# Substitutions in a nanobody against a sulfurtransferase

Target sulfurtransferase: MSLIVEGREIALDKDGFLVDLSDWNEAVAEALARREELELEDEHREVLRLLREFYAEFQLSPATRPLIKYTALKLGPEKGNSMHLNRLFKGTPAKLAAKLAGLPKPSNCL

Starting nanobody (VHH), numbered sequentially along the chain: QVQLVESGGGLVQPGGSLRLSCAASGFNIRYYTLTWVRQAPGKGPEWIADIIGGLTSIRDDSTKGRFTISRDNAKNTLYLQMTSLKPEDTALYYCTADSIDYPSPNGGYDYRGPGTQVTVSS

Structure prediction before any mutation:
């Protein structure tokens, strides 16, 4: 399936994840969020960028607990906690944030 | 075989320094959140420091400015540098490892070492 962003056709897999991770930018993130009925705000955006930093370092999408810890270390404990991240990402922060950040579907979900 | 083995503890005078090591085998520490924990006799466990990737945190209320966590991925080893040691730092020090990409069923870690004793006494 696909998504049209600023005149570009962006390929998505069956689960709504980017096929090509290099297609990601802020406009693509906003379009992905709209598909999830989520208004993308600055608090979401800072977490999405953080996940892309994590992926650049580890070549893996983080599980929930490491995501929380990494967020706390980068952005502080007021943002790196389960209450804040669950609120931002509809109770599934590891999966939804990875999708909106244009990262691979977490492989260890199987 | 998966192991975490701590070393570098011992008896030291107040004001002294120690460097603890936590050597891992059977897994690559690069892909784990690593933690130092201490436990004094008759007390519960106390988290000291964490490291994930290039990011560290140190508990501020008892160890501020005295302890530093680091790691060497090439040696697969975690470190805790302790300075200005006080009798209150006397405890068993151990490390834990928790995977960055799997949920842990054991309440926050996959592996734990047996610990190394630190005794600060004049």
């Amino acid at each position: 399936m696909s998504l049209i962003v600023e005149g570009r056709e962006i390929a998505l897999d069956k689960d709504g994840f980017l096929v090509d991770l290099s297609d990601w930018n802020e406009a693509v993130a906003e379009a992905l969020a709209r598909r999830e009925e989520l208004e993308l705000e600055d608090e979401h955006r800072e977490v999405l960028r953080l996940l892309r930093e994590f992926y650049a370092e580890f070549q893996l999408s983080p599980a929930t607990r490491p995501l929380i810890k990494y967020t706390a270390l980068k952005l502080g404990p007021e943002k790196g906690n389960s209450m804040h991240l669950n609120r931002l990402f509809k109770g599934t922060p590891a999966k939804l944030a990875a999708k909106l950040a244009g990262l691979p579907k977490p492989s260890n979900c199987l | 075989q998966v192991q975490l083995v701590e070393s570098g503890g011992g008896l030291v005078q107040p004001g002294g320094s120690l460097r603890l090591s936590c050597a891992a085998s059977g897994f690559n520490i690069r892909y784990y959140t690593l933690t130092w924990v201490r436990q004094a006799p008759g007390k519960g466990p106390e988290w000291i420091a964490d490291i994930i990737g290039g990011l560290t945190s140190i508990r501020d209320d008892s160890t501020k400015g005295r302890f530093t966590i680091s790691r060497d991925n090439a040696k697969n080893t975690l470190y805790l540098q302790m300075t200005s040691l006080k009798p209150e730092d006397t405890a068993l020090y151990y490390c834990t490892a928790d995977s960055i990409d799997y949920p842990s069923p054991n309440g926050g870690y996959d592996y734990r070492g047996p610990g190394t004793q630190v005794t600060v006494s004049s």

The interfaces described here are generated by a model, and every effect on binding is predicted from them rather than measured.

## D50->W

Carrying D50->W, the binder is predicted to bind worse than the starting design, which serves as the reference until a variant improves on it. D50, in CDR2, lies against target K69 and forms a salt bridge with it. Tryptophan removes the negative charge and adds a bulky ring, and the variant has no reliable modelled placement on the target. The lost charge pair is a likely cause, though crowding may contribute. The reference keeps D50.

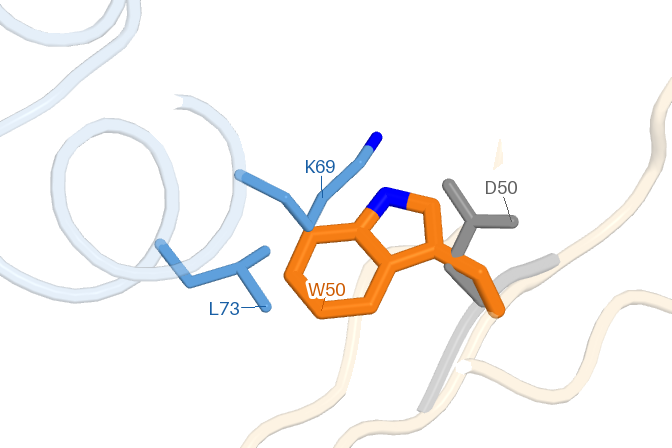
D50->W laid onto the earlier design's pose, with the old side chain in gray, the new one in orange, and target K69 and L73 in blue. Dashes in these pictures mark polar contacts in a single prediction; the text goes by what most predictions agree on, which may be fewer bonds.

## D50->W/L55->Q

The binder is modified through D50->W/L55->Q, and its predicted affinity for the target falls. In the reference, D50 pairs with target K69, while L55, also in CDR2, rests on the target's helical residues Y70, L73 and K74. Glutamine puts a polar amide where leucine offers a nonpolar surface. The model cannot dock this variant with confidence, and since D50->W is unfavorable alone, the effect of L55->Q is unclear. Neither substitution is kept.

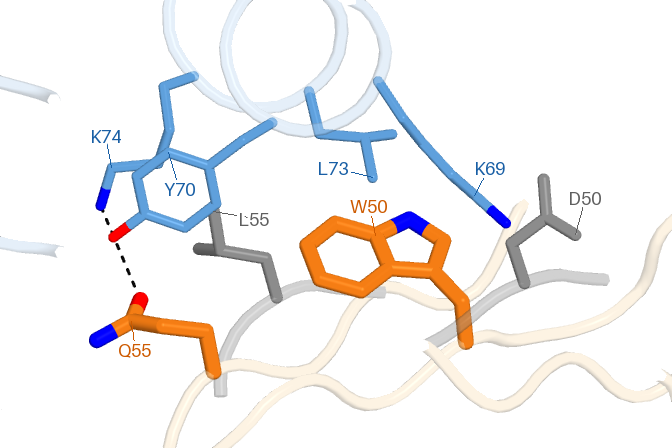
L55->Q and D50->W, with target K69, Y70, L73 and K74.

## G53->V/I100->W

Applied to the reference, G53->V/I100->W is predicted to disfavor binding. G53 in CDR2 only grazes target E57 and F58. I100 in CDR3 sits against target F54, F58 and P66, and its backbone forms a hydrogen bond with the backbone of target A63.

No dependable pose emerges for the variant. Tryptophan may be too large for this hydrophobic patch, or valine may strain a loop that relies on the flexibility of glycine. The reference is unchanged.

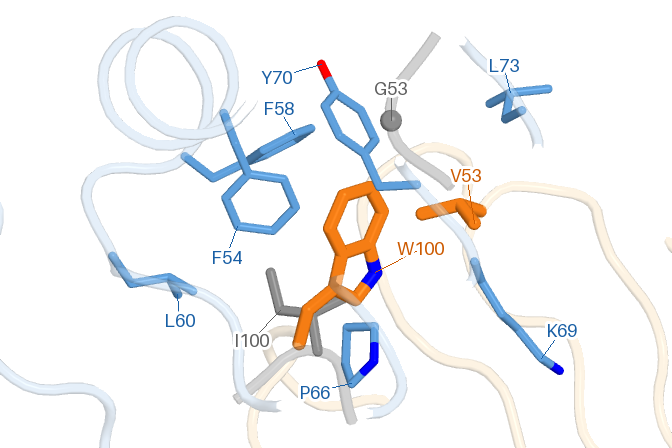
I100->W and G53->V, with target residues including F54, F58, L60 and P66.

## Y31->E

With Y31->E, the binder is expected to bind worse than the reference. Y31, in CDR1, leans on the ring of target F58, whereas the glutamate variant cannot be placed reliably. A carboxylate is costly to remove from water, so bringing one close to a nonpolar aromatic surface is a plausible source of the penalty. Y31 stays.

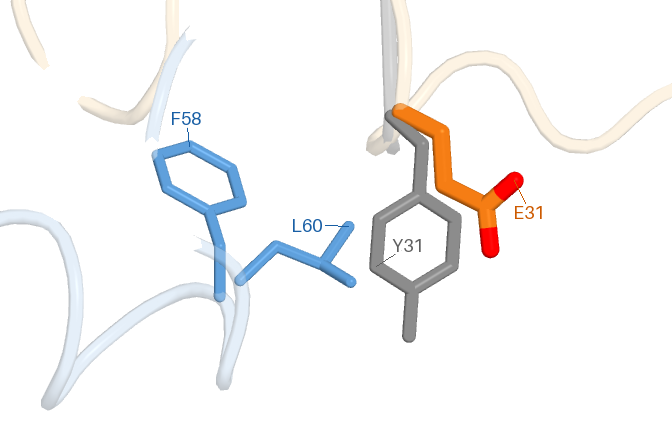
Y31->E laid onto the earlier design's pose, beside target F58 and L60.

## Y109->I

When Y109->I modifies the binder, its computed affinity holds about steady. This CDR3 position has only marginal contact with target R65, as either tyrosine or isoleucine, which suggests that the ring and hydroxyl contribute little to the interface. The substitution is not carried forward.

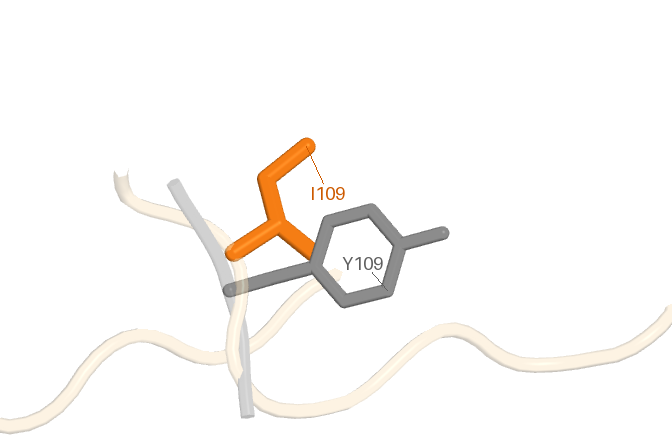
Y109->I, with no target residue near enough to be drawn.

## G54->M/D98->R

Introduced into the reference, G54->M/D98->R disfavors modelled binding. G54 in CDR2 just brushes target E57, and D98 in CDR3 forms a salt bridge with target R65. The variant's binding geometry is uncertain. Arginine at 98 would set a positive charge beside another, so repulsion is a reasonable explanation, but the methionine could share the blame. Both substitutions are dropped.

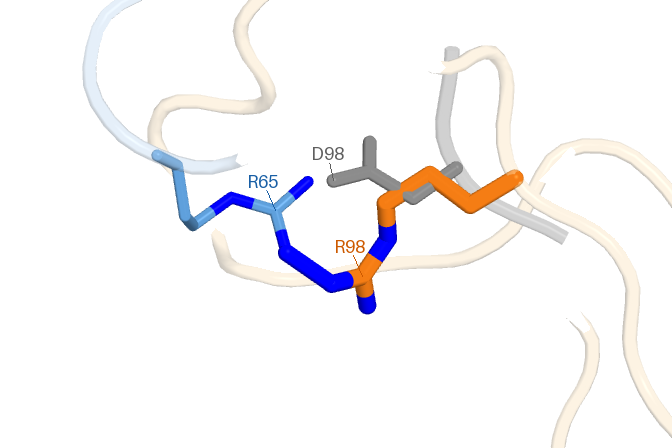
D98->R beside target R65.

## S99->F/Y102->H

Carrying S99->F/Y102->H, the binder is predicted to bind less well than the reference. Both positions lie in CDR3, where S99 makes glancing contact with target P66 and Y102 rests against target N108. The model settles on no convincing complex for the variant. Phenylalanine might crowd the loop next to binder I100, and histidine might replace the tyrosine's packing poorly, but the effects cannot be separated. The reference stands.

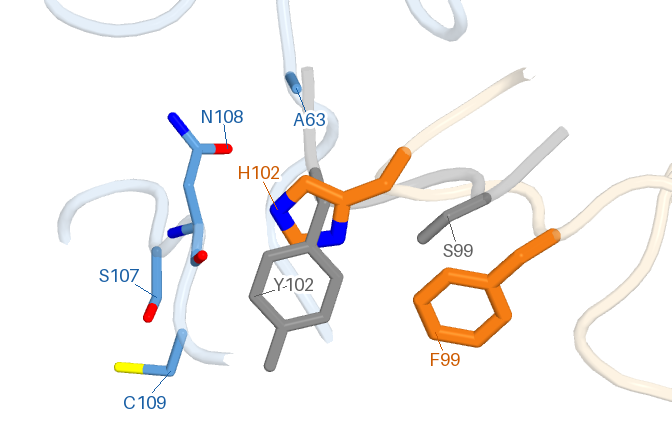
Y102->H and S99->F, with target A63, S107, N108 and C109.

## D101->A

The binder is altered through D101->A, and its predicted affinity rises. This CDR3 residue lies against target L60 both before and after the change. Alanine probably suits that nonpolar neighbor better because it keeps the contact without partly burying a charge.

Elsewhere, binder Y102 gains packing against target S107, and the backbone of binder G107 gains a hydrogen bond to target R65. Binder Y31 loses its packing against target F58, so that contact appears dispensable. This variant becomes the reference.

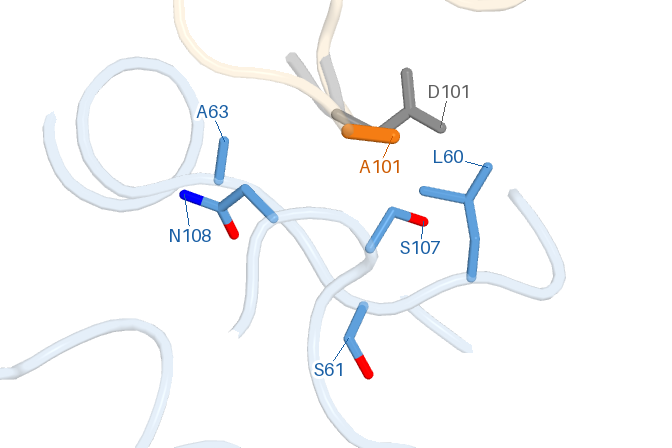
D101->A, with target L60, S61, A63, S107 and N108.

## G54->H/I100->L

Applied to the reference, G54->H/I100->L strongly favors predicted binding. H54, like the glycine before it, hardly reaches target E57. L100 keeps the isoleucine's contacts with target F54, F58 and P66 and the backbone hydrogen bond to target A63, but not the contact that I100 makes with target L60 in the reference. Binder I52 gains packing against target F58 and K69.

Leucine branches farther from the backbone than isoleucine and may let the binder seat more closely on the hydrophobic patch. Still, these modest contact changes do not fully explain so large a gain, and neither substitution is tested alone. Both join D101->A in the new reference.

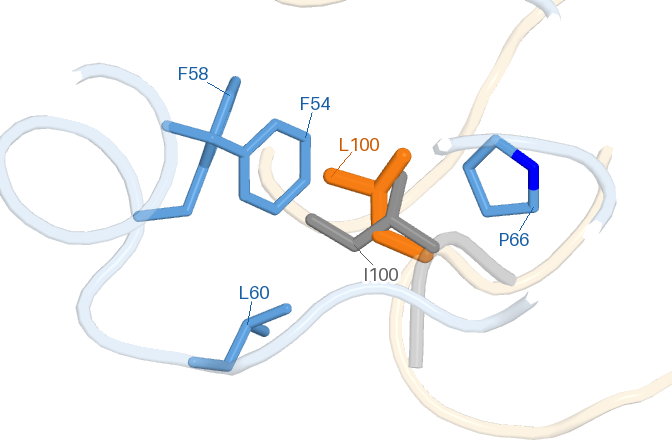
I100->L, with target F54, F58, L60 and P66.

## D50->S/Y102->I

With D50->S/Y102->I, the binder is expected to bind far worse than the reference. The salt bridge from D50 to target K69 gives way to a faint contact from serine. Y102 rests on target S107 in the reference, whereas I102 only skims target A63 and N108.

Either loss could matter. Serine is too small to make crowding likely, so together with D50->W this result is consistent with a need for negative charge at position 50. Neither substitution is retained.

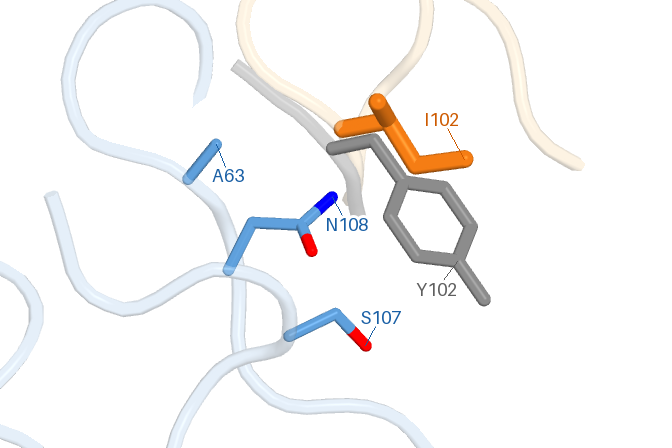
Y102->I, with target A63, S107 and N108.

## I52->Y/G108->R

When I52->Y/G108->R modifies the binder, its computed affinity falls sharply. In the reference, I52 of CDR2 nestles among target F58, K69, Y70 and L73, and G108 of CDR3 lies at the edge of contact with target R65. The variant yields no trustworthy pose. Tyrosine may overfill the space at 52, while arginine at 108 may repel R65 or restrict the loop. The pair is discarded.

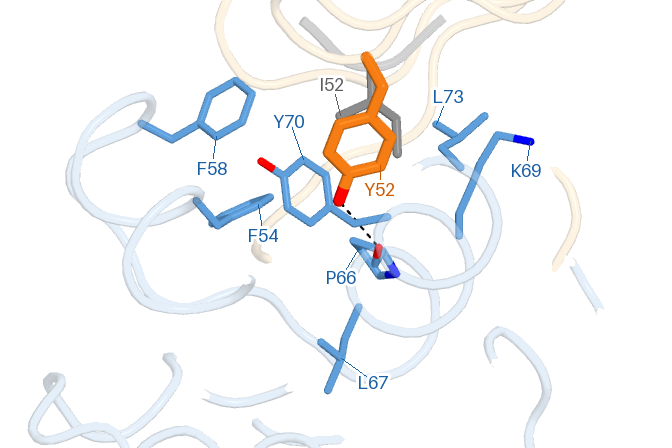
I52->Y, with target residues including F58, K69, Y70 and L73.

## I52->L/D98->S

Made in the reference, I52->L/D98->S is predicted to favor binding. L52 stays against target F58, K69 and Y70 but no longer packs against L73. S98 gives up the salt bridge to target R65 and has no consistent target contact, and binder P103 loses its packing against target N108.

These losses do not account for the improvement. Leucine may fit more comfortably, or the salt bridge may not repay the cost of removing water from the aspartate. Whichever substitution is responsible, the charge pair at 98 is not essential in this setting. The variant becomes the reference.

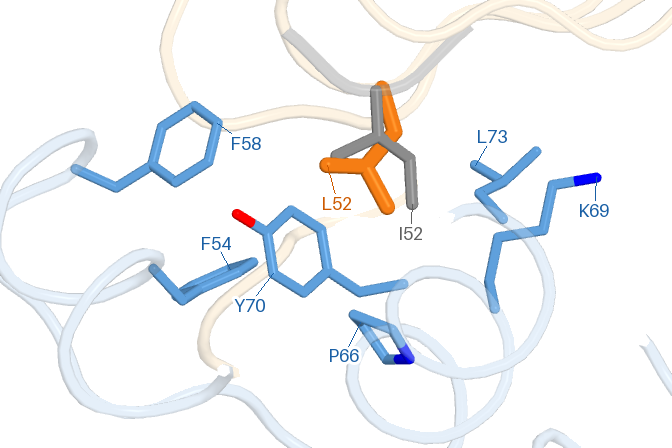
I52->L, with target F54, F58, P66, K69, Y70 and L73.

## L100->N/G107->P

Carrying L100->N/G107->P, the binder is predicted to bind much worse than the reference. L100 covers target F54, F58 and P66, while G107, also in CDR3, now has only slight contact with target R65. The model cannot position the variant with any certainty. Asparagine is close to leucine in size but polar, so it probably matches the hydrophobic patch poorly. Proline could also distort the loop by restricting its backbone. Neither is kept.

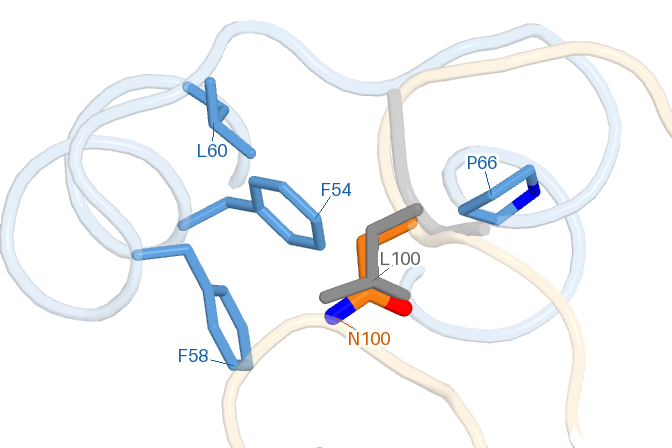
L100->N, with target F54, F58, L60 and P66.

## L52->E/G108->Y

The binder is changed through L52->E/G108->Y, and its predicted affinity drops steeply. L52 lies against target F58, K69 and Y70, and G108 scarcely meets target R65. No reliable complex is obtained for the variant. Although glutamate could in principle pair with K69, it would also bring a charge among aromatic rings, which is likely to be costly. A large residue replacing the glycine at 108 is again a possible cause. The reference does not change.

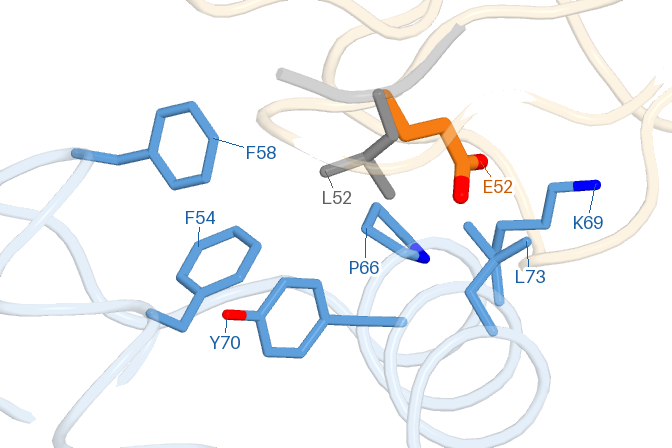
L52->E laid onto the earlier design's pose, with target residues including F58, K69 and Y70.

## S104->P

Applied to the reference, S104->P disfavors computed binding. S104 in CDR3 lightly touches target R65, and proline makes no lasting contact with the target. Its neighbors shift: binder Y102 moves from target S107 to target A63, and binder P103 comes to rest on target S107. Since serine contributes little directly, the penalty probably arises from proline reshaping the loop. S104 stays.

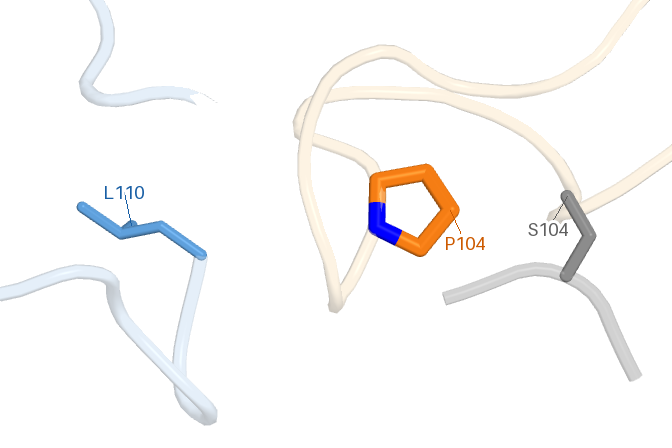
S104->P with the old binder laid onto the new pose, beside target L110.

## L52->F/S57->W

With L52->F/S57->W, the binder is expected to bind far worse than the reference. F52 keeps the leucine's contacts with target F58, K69 and Y70 and also reaches target F54 and P66. At CDR2 position 57, the serine's hydrogen bond to target K69 is replaced by tryptophan packing against target L73. Binder H54 gains a hydrogen bond to target E57.

Broader contact therefore does not guarantee better predicted binding. K69 may be left short of polar partners, or the large rings may fit only with strain. Neither substitution is adopted.

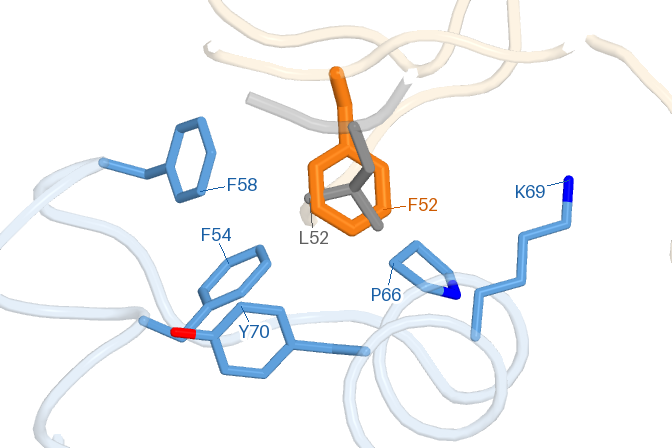
L52->F, with target F54, F58, P66, K69 and Y70.

## I52->L/G54->H/D98->S/I100->L/D101->A

The best design in the series combines these substitutions. It has a confidently modelled interface and is predicted to bind far better than the starting nanobody.

Its sequence: QVQLVESGGGLVQPGGSLRLSCAASGFNIRYYTLTWVRQAPGKGPEWIADILGHLTSIRDDSTKGRFTISRDNAKNTLYLQMTSLKPEDTALYYCTASSLAYPSPNGGYDYRGPGTQVTVSS

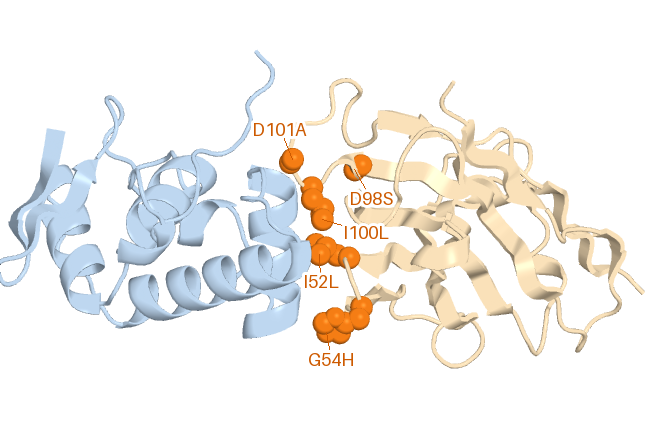
The whole final complex, with the target in pale blue, the binder in pale orange, and the side chains that differ from the start as orange spheres.

## What this target wants from a binder

The predictions favor medium-sized aliphatic side chains against the target's helical surface. Binder L100 covers target F54, F58 and P66 while hydrogen bonding to the backbone of A63. Binder L52 meets target F58, K69 and Y70, and binder L55 meets target Y70, L73 and K74. Beside target L60, a small nonpolar alanine at 101 is preferred to aspartate, the only gain traced to a single substitution.

Around this core, the favored design gives target K69 a salt bridge from D50 and a hydrogen bond from S57. Binder R30 forms a hydrogen bond to the backbone of target E57, and binder Y102 rests on target S107. H54 and S98 are compatible with improved predicted binding, though their own contributions are unresolved.

The predictions argue directly against tryptophan at binder position 50, glutamate at 31 and proline at 104. With less certainty, because the evidence comes from paired substitutions, they also discourage aromatic or charged residues at 52, very bulky or polar residues at 100, arginine near target R65, replacement of the CDR3 glycines at 107 and 108, and removal of the polar partners of target K69.